Side-chain swaps in an antibody Fv against ribosomal protein L38

A lysine on one of the target's helices sits at the center of this site, with threonine, tryptophan and leucine side chains from the antibody gathered around it. The target is eukaryotic 60S ribosomal protein L38, a component of the large ribosomal subunit. All structures and outcomes here are computed predictions, and none has been tested at the bench.

Target sequence: MPKQIHEIKDFLLTARRKDAHSVKIKKSRDVVKFKVRCSKYLYTLCVSDAEKADKLKQSLPPGLSVQDL

Starting Fv: VH: QVQLVQSGAEVKKPGASVKVSCKASGYTSTPATMNWMRQAPGQGLEWMGWILEWFGTIKYADKFQGRVTFTLDTSISTAYMELSRLRSDDTAVYYCARFDLFDYDKEYWGQGTLVTVSS VL: DVVMTQSPLSLPVTLGQPASISCRSSQSLLNDDGYNYLHWYLQKPGQSPQLLIYKVSNRASGVPDRFSGSGSGTDFTLKISRVEAEDVGVYYCMQTSVLPATFGQGTKLEIK

Predicted complex (target, then binder):
Amino acid sequence: MPKQIHEIKDFLLTARRKDAHSVKIKKSRDVVKFKVRCSKYLYTLCVSDAEKADKLKQSLPPGLSVQDL
Amino acid sequence: QVQLVQSGAEVKKPGASVKVSCKASGYTSTPATMNWMRQAPGQGLEWMGWILEWFGTIKYADKFQGRVTFTLDTSISTAYMELSRLRSDDTAVYYCARFDLFDYDKEYWGQGTLVTVSS
Amino acid sequence: DVVMTQSPLSLPVTLGQPASISCRSSQSLLNDDGYNYLHWYLQKPGQSPQLLIYKVSNRASGVPDRFSGSGSGTDFTLKISRVEAEDVGVYYCMQTSVLPATFGQGTKLEIK
């Protein structure tokens, strides 16, 4: 089930959940989309600031599967 | 391991603004929110909002929206809270508190700053 | 806003006796990750608040095991099995499940 996350803080916390399985990152011209798959929901965050997107990618849990699309 | 030191007490007139600083010393490698709370004399605690380190995103409590501004100056490890259009019921001790996003044992509070608003 | 209601507001206790503080929320604090974001703080006289219990029942580092927390949904309890002189101060519950974060009114614990 898809859900939108609107804040970086909430995405960071969601990605650290025990039921978080993977993150997919899709870059476009204007935004970077981060999608974390948890057991019940797929959570999506859109980040328009490239520096913040890079910091967020570096802040993901090291054991979490990450796919750059 | 982190210590938060706030600026000194201030006395202000109604209608003025106040800017409280909160300087962090020591380090962590994980992001945190810098939170601002206040406590009127003889009363309980009230959350004013937070600013997220590294990213600069902010949440204000609705009650303070439009009157309060949070900023970070990362070059001197200092957070600021500015409250404008002061009135007498803004008299309180203002606290900064750093809440680590991932480790609840990494929660640090400043010593508090008394702001007195009187005519 | 979520209203947090503590009882009692004043709690005189004989040294060495147990104490119990209730905190009720105006709506459920259970998030979709399965946690209730309800925390307990102690503010000793003349000091900043200090975290005692986070997420209902987890003691912060350095907090004695005579402090325990329980509850779920809308009803939460802090217990002190044997009150010591150093436990004097004001106890607050705080929720961070729903923004804005909100505190209870406080419970003043005194030795009688």
């Amino acid at each position: 089930m898809p859900k939108q996350i609107h804040e970086i803080k909430d995405f960071l916390l969601t990605a650290r959940r025990k039921d978080a399985h993977s993150v997919k990152i899709k870059k476009s011209r204007d935004v970077v989309k981060f999608k974390v798959r948890c057991s019940k929901y797929l959570y999506t965050l859109c980040v328009s600031d490239a520096e913040k997107a890079d910091k967020l990618k570096q802040s993901l849990p090291p054991g979490l599967s990450v796919q750059d699309l | 391991q982190v210590q938060l030191v706030q600026s000194g007490a201030e006395v202000k007139k109604p209608g003025a603004s106040v800017k409280v600083s909160c300087k962090a010393s020591g380090y962590t490698s994980t992001p945190a929110t810098m939170n601002w709370m206040r406590q009127a004399p003889g009363q309980g605690l009230e959350w004013m909002g937070w600013i997220l380190e590294w990213f600069g995103t902010i949440k204000y409590a609705d009650k303070f929206q439009g009157r309060v501004t949070f900023t970070l100056d990362t070059s001197i490890s200092t957070a600021y809270m500015e409250l404008s259009r002061l009135r007498s019921d803004d008299t309180a001790v203002y606290y900064c508190a750093r809440f680590d996003l991932f480790d609840y044992d990494k929660e640090y509070w400043g010593q508090g700053t008394l702001v007195t608003v009187s005519s | 806003d979520v209203v947090m209601t503590q009882s009692p507001l004043s709690l005189p206790v004989t040294l060495g006796q147990p104490a119990s503080i209730s905190c009720r929320s105006s709506q459920s604090l259970l998030n979709d990750d399965g946690y209730n974001y309800l925390h307990w703080y102690l503010q000793k006289p003349g000091q900043s608040p200090q975290l005692l219990i986070y997420k209902v029942s987890n003691r912060a580092s350095g907090v004695p095991d005579r402090f325990s927390g329980s509850g779920s949904g809308t009803d939460f309890t802090l217990k002190i099995s044997r009150v010591e002189a150093e436990d004097v101060g004001v106890y607050y519950c705080m929720q961070t499940s729903v923004l804005p974060a909100t505190f209870g009114q406080g419970t003043k614990l005194e030795i009688k």

Binder residues are marked HC for the heavy chain or LC for the light chain, and unmarked residues belong to the target. Numbering runs sequentially along each chain and follows no antibody scheme. Each variant is built on the baseline, the best design so far, and compared with it.

The central lysine is Lys9, met in the starting model by HC Thr33, HC Trp50, HC Leu52 and HC Leu101. Nearby, HC Phe55 and HC Phe102 lie against helical surface that includes Ile8, Leu12, Leu13 and Leu56. HC Lys59 pairs with Glu7, while CDR-L1 reaches Lys3, Arg17 and Tyr43.

Benchmarked against the baseline, the HC Phe55→Asp variant ranks far lower for predicted binding. The CDR-H2 phenylalanine rests between helices against Ile8, Leu12, Lys52, Lys55 and Leu56, and its backbone hydrogen bonds to Lys52. With aspartate, the complex has no reliable modelled arrangement. A short, charged side chain is probably a poor cover for this largely greasy patch.

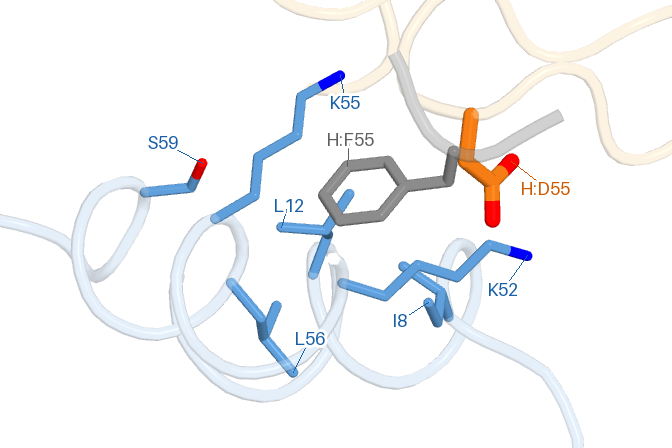
HC Phe55→Asp, with the old side chain in gray, the new one in orange, and target residues Ile8, Leu12, Lys52, Lys55, Leu56 and Ser59 in blue. Throughout, dashed lines are the polar contacts of just the one model drawn; the description keeps to bonds found in a majority of the models.

With HC Thr33→Ser installed, the Fv is predicted to be a much inferior binder. This CDR-H1 threonine leans on Lys9, and the serine variant cannot be placed on the target with confidence. Serine keeps the hydroxyl but lacks the methyl group, which suggests that the small branch matters, either for packing against the lysine or for steadying the loop.

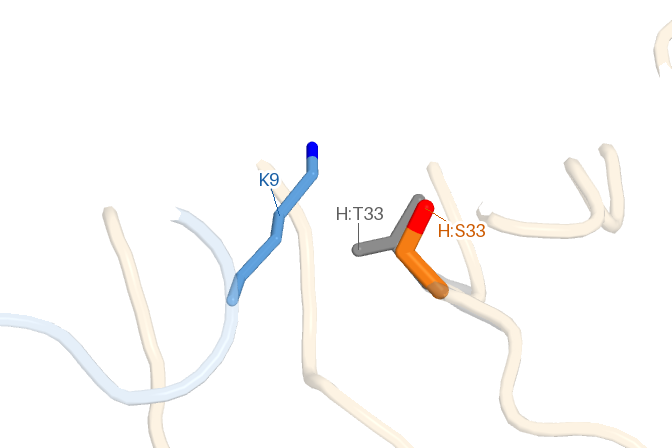
HC Thr33→Ser beside target Lys9.

If LC Leu99→Tyr is applied, predicted binding goes up. The leucine in CDR-L3 has no consistent contact with the target, whereas tyrosine just reaches Glu7, Lys9 and Asp10. A longer side chain ending in a hydroxyl plausibly suits this charged edge, though the contacts are faint. The variant becomes the baseline.

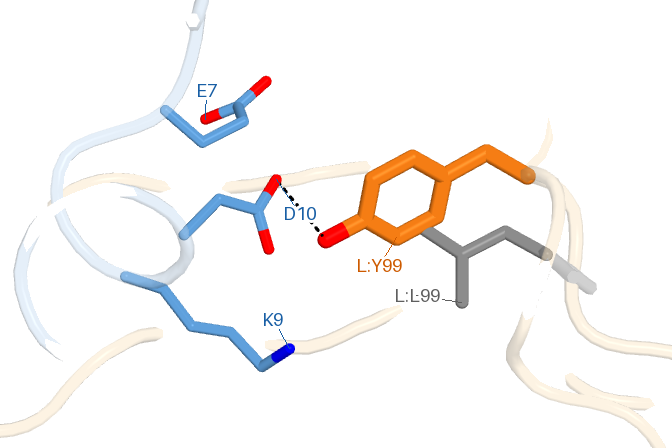
LC Leu99→Tyr with target Glu7, Lys9 and Asp10.

If the binder takes on LC Tyr99→Arg, its engagement with the target is expected to be severely impaired. The tyrosine's light contacts with Glu7, Lys9 and Asp10 give way to a complex too uncertain to interpret. Arginine might seem a match for the acidic residues, but it would also bring positive charge near Lys9, which may be the difficulty.

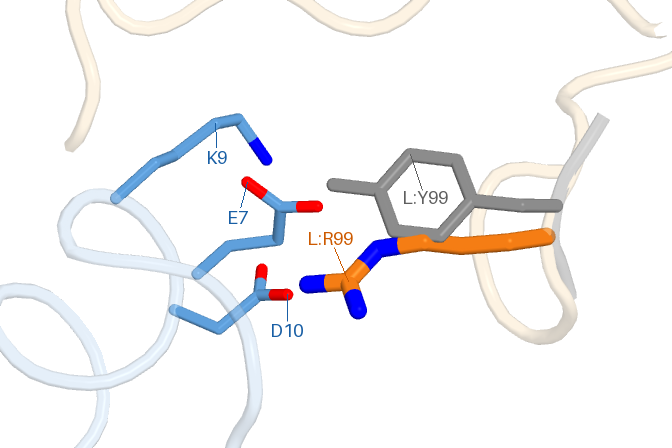
LC Tyr99→Arg, laid onto the earlier design's pose, near target Glu7, Lys9 and Asp10.

Consider LC Asp33→Asn. Relative to the baseline, computed affinity is lowered. The CDR-L1 aspartate lies against Arg17, in a target loop. With asparagine, the Fv docks differently and the new amide hydrogen bonds to Asp54. The side chains are close in size, so the negative charge beside Arg17 probably helps set the original orientation.

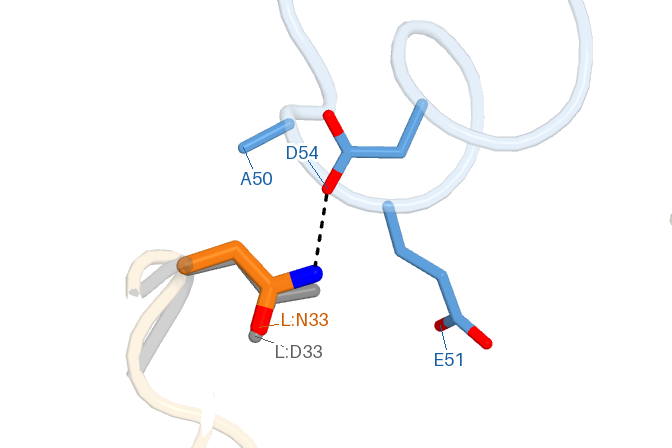
LC Asp33→Asn, with the old binder laid onto the new pose, near target Ala50, Glu51 and Asp54.

Set against the baseline, the HC Ile58→Thr variant ranks higher for predicted binding. Both residues only graze Glu7 from CDR-H2, and elsewhere HC Phe102 loses its packing against Leu12. These contacts do not explain the gain. The swap is carried forward alongside LC Tyr99.

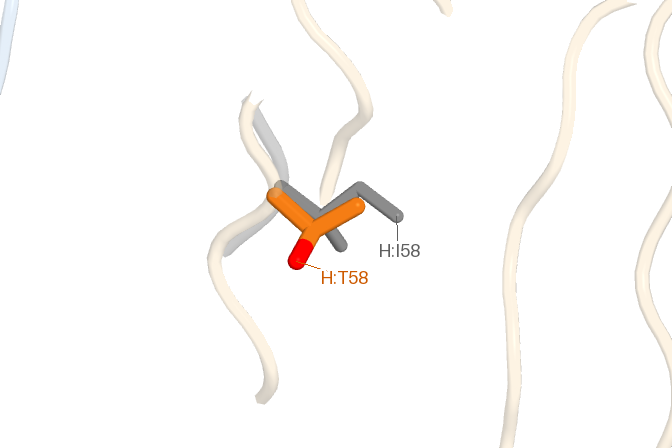
HC Ile58→Thr, with no target residue close enough to be drawn.

With LC Asp33→Arg in place, the Fv is expected to prove a far poorer binder. The contact with Arg17 is given up in a different docking, where the new arginine lies against Ala50 and Asp54, forms a salt bridge with Asp54 and comes close to the like charge of Lys27. Charge reversal probably disfavors the position beside Arg17, and the new salt bridge does not compensate.

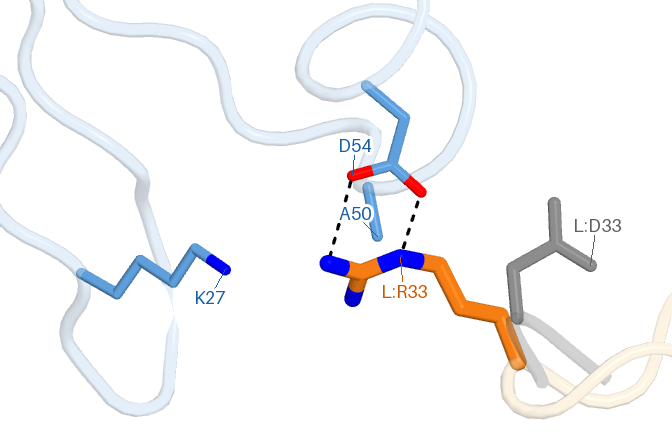
LC Asp33→Arg, with the old binder laid onto the new pose, near target Lys27, Ala50 and Asp54.

If HC Pro31→Leu is applied, modelled binding goes up sharply. Proline in CDR-H1 makes no lasting target contact, while leucine brushes Leu12. Elsewhere, HC Phe102 regains its packing against Leu12 and LC Tyr99 settles against Asp10. The direct contact seems too slight for so large a gain, so removing proline's backbone constraint may let the surrounding interface seat better. This swap joins the baseline.

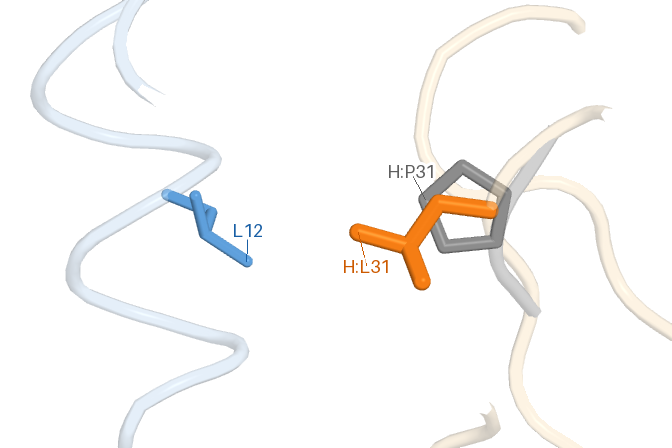
HC Pro31→Leu beside target Leu12.

If the binder takes on HC Phe55→Ser, its predicted engagement is greatly impaired. The ring covers Ile8, Leu12, Lys55 and Leu56 in the baseline, and serine leaves no trustworthy docking. Because serine is neutral, the earlier aspartate result is unlikely to reflect charge alone. Both swaps remove a large nonpolar surface.

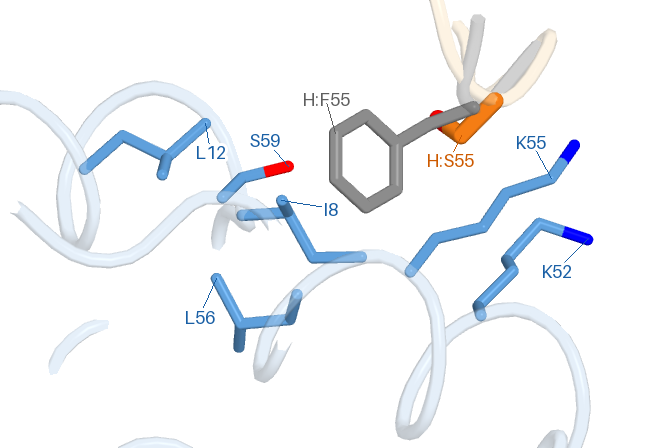
HC Phe55→Ser, laid onto the earlier design's pose, among target Ile8, Leu12, Lys55 and Leu56.

Consider LC Asp32→Ile. Predicted affinity is lowered relative to the baseline. This CDR-L1 aspartate addresses the target's strands, forming a salt bridge with Lys3, resting against Tyr41 and hydrogen bonding to Tyr43. Isoleucine keeps only the Tyr41 contact, and LC Tyr99 loses its packing against Asp10. The cost likely comes from the polar interactions that a hydrocarbon side chain cannot make.

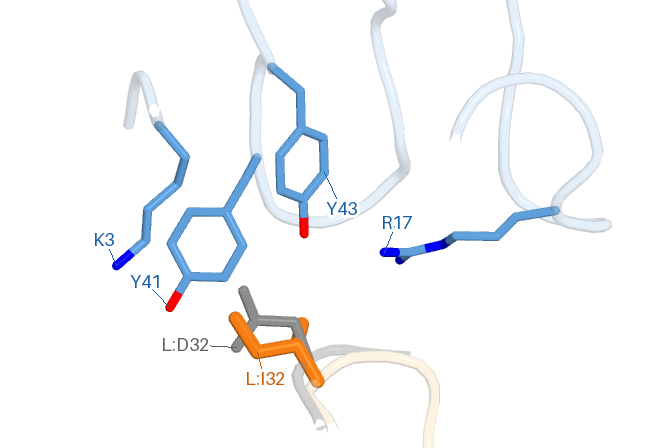
LC Asp32→Ile with target Lys3, Arg17, Tyr41 and Tyr43.

Benchmarked against the baseline, the HC Trp50→Gln variant ranks much lower for computed binding. The CDR-H2 tryptophan lies across Glu7 and Lys9, whereas glutamine merely skims Lys9. LC Tyr99 picks up packing against Glu7, but HC Phe102 comes away from Leu12. The broad indole probably gives the lysine's hydrocarbon stem a supporting wall that a slim, flexible amide cannot supply.

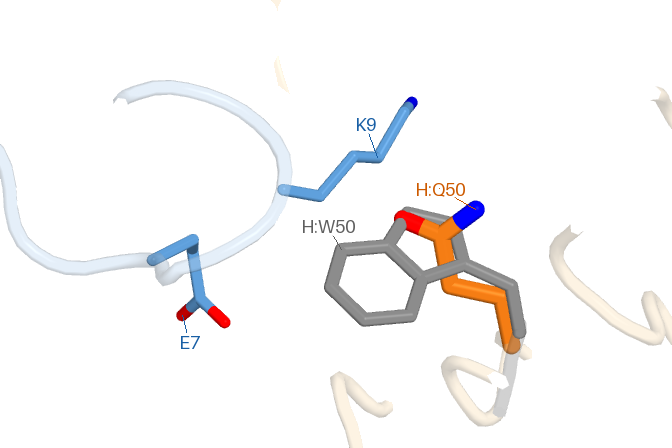
HC Trp50→Gln beside target Glu7 and Lys9.

With LC Asp33→Gln installed, the Fv is modelled as a far inferior binder. It again adopts a different orientation, trading the Arg17 contact for a hydrogen bond to Lys27 and packing against Asp54. As with asparagine, a neutral amide seems unable to stand in for the carboxylate.

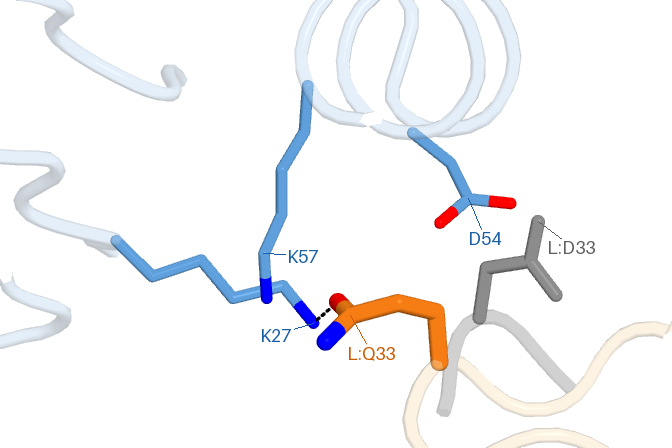
LC Asp33→Gln, with the old binder laid onto the new pose, near target Lys27, Asp54 and Lys57.

If LC Asp32→Ser is applied, predicted binding goes down steeply. Where aspartate engages Lys3, Tyr41 and Tyr43, the serine variant yields no dependable placement. The drop is larger than with isoleucine, perhaps because serine gives up the charge and also has too little bulk to rest against Tyr41.

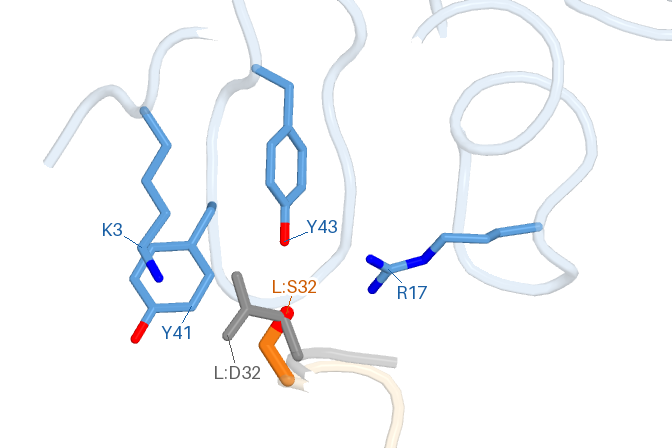
LC Asp32→Ser, laid onto the earlier design's pose, near target Lys3, Arg17, Tyr41 and Tyr43.

If the current baseline takes on HC Phe55→Asp, its engagement is expected to be heavily impaired. In this background the swap gives a readable model, in which aspartate lies against Lys52 and forms a salt bridge with it, abandoning the ring's contacts with Ile8, Leu12, Lys55 and Leu56. HC Trp54 gains packing against Ile8 and Leu56 and a hydrogen bond to Ser59. Meanwhile HC Trp50 loses its packing against Glu7, HC Thr57 comes off Lys52, and LC Tyr99 loses its hydrogen bond to Asp10. Apparently neither an ion pair nor a neighboring aromatic makes up for the phenylalanine.

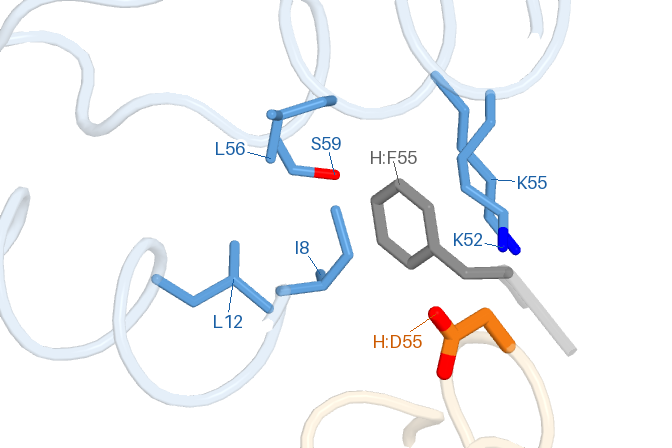
HC Phe55→Asp with target Ile8, Leu12, Lys52, Lys55, Leu56 and Ser59.

Consider LC Asp33→Gly. Relative to the baseline, modelled affinity is greatly lowered. The contact with Arg17 disappears, the Fv sits differently, and glycine makes only a glancing approach to Asp54. Every replacement tried here removes the negative charge and changes the docking, which supports the idea that aspartate helps orient the binder.

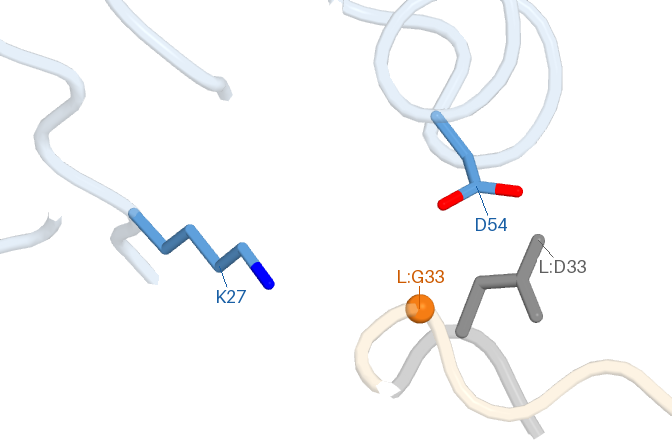
LC Asp33→Gly, with the old binder laid onto the new pose, near target Lys27 and Asp54.

Compared with the baseline, the HC Leu101→Phe variant ranks far lower for predicted binding. The CDR-H3 leucine fits against Lys9 and Leu12. Phenylalanine keeps both and extends to Leu13, but its neighbor HC Phe102 loses Leu12. The larger ring may crowd the loop, so that a wider reach for one residue means a poorer fit overall.

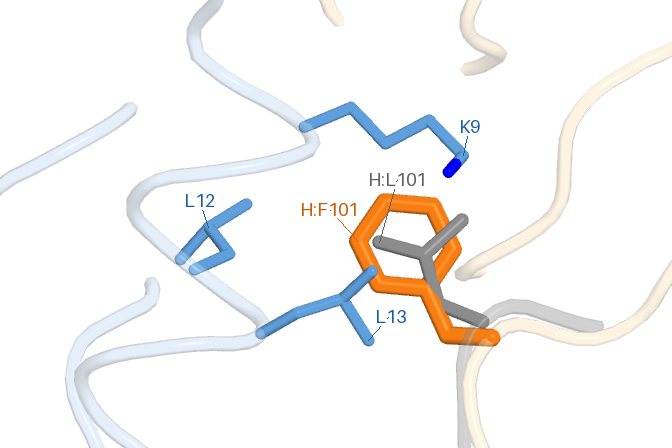
HC Leu101→Phe against target Lys9, Leu12 and Leu13.

With HC Leu101→Arg installed, the Fv is predicted to be a much weaker binder. Leucine's fit against Lys9 and Leu12 is replaced by a complex with no well-defined geometry. Arginine would put positive charge beside a lysine and a nonpolar surface. Together with the phenylalanine result, this suggests a need for a hydrophobic side chain of moderate size.

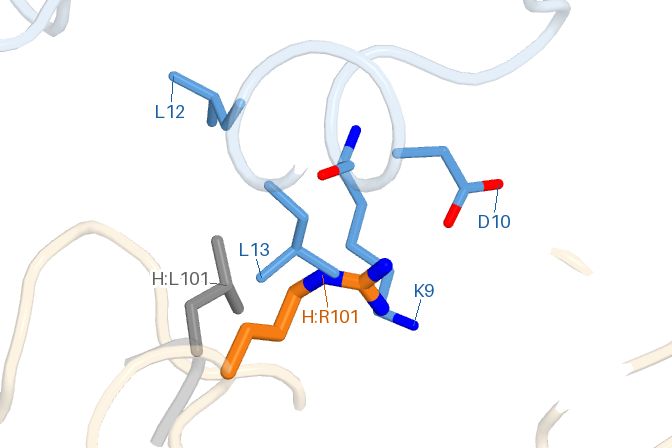
HC Leu101→Arg, laid onto the earlier design's pose, near target Lys9, Asp10, Leu12 and Leu13.

If HC Lys59→Leu is applied, computed binding goes down by a wide margin. The CDR-H2 lysine forms a salt bridge with Glu7, while leucine finds no stable partner on the target. LC Tyr99 also loses its packing against Asp10. The charge pair with this loop glutamate is probably an important anchor.

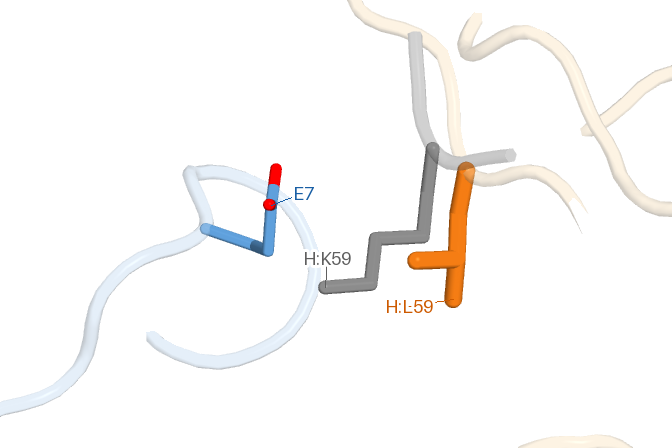
HC Lys59→Leu beside target Glu7.

The best design of the series is HC Pro31→Leu + HC Ile58→Thr + LC Leu99→Tyr. It ranks far above the start for predicted binding, and its interface is modelled with confidence.

Final Fv: VH: QVQLVQSGAEVKKPGASVKVSCKASGYTSTLATMNWMRQAPGQGLEWMGWILEWFGTTKYADKFQGRVTFTLDTSISTAYMELSRLRSDDTAVYYCARFDLFDYDKEYWGQGTLVTVSS VL: DVVMTQSPLSLPVTLGQPASISCRSSQSLLNDDGYNYLHWYLQKPGQSPQLLIYKVSNRASGVPDRFSGSGSGTDFTLKISRVEAEDVGVYYCMQTSVYPATFGQGTKLEIK

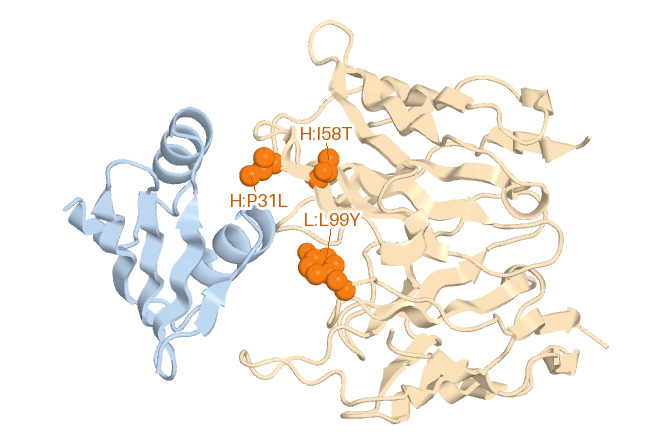
The whole final complex, with the target in pale blue, the binder in pale orange and the side chains that differ from the start as orange spheres.

Against this target, the predictions favor a closely fitted, largely nonpolar heavy-chain surface over the helices. HC Thr33, HC Trp50, HC Leu52 and HC Leu101 surround Lys9, with a preference for the branched threonine, the broad indole and, at HC 101, a leucine-sized side chain. The aromatic ring of HC Phe55 covers Ile8, Leu12, Lys55 and Leu56. HC Phe102 lies over Leu12, Leu13 and Arg16, HC Trp54 meets Lys55 and HC Thr57 meets Lys52, although these positions, like HC Leu52, are not varied here.

Around that core, the predictions favor complementary polar partners: HC Lys59 for Glu7, LC Asp32 for Lys3 and Tyr43, LC Asp33 beside Arg17, and LC Tyr99 hydrogen bonding to Asp10. They also prefer leucine at HC 31 and threonine at HC 58, so all the gains come at positions that begin with little or no target contact. They disfavor trimming the side chains around Lys9, placing a small polar residue at HC 55, enlarging HC 101, putting arginine near Lys9, and removing the charges at HC 59, LC 32 or LC 33, even when the replacement finds a new contact of its own.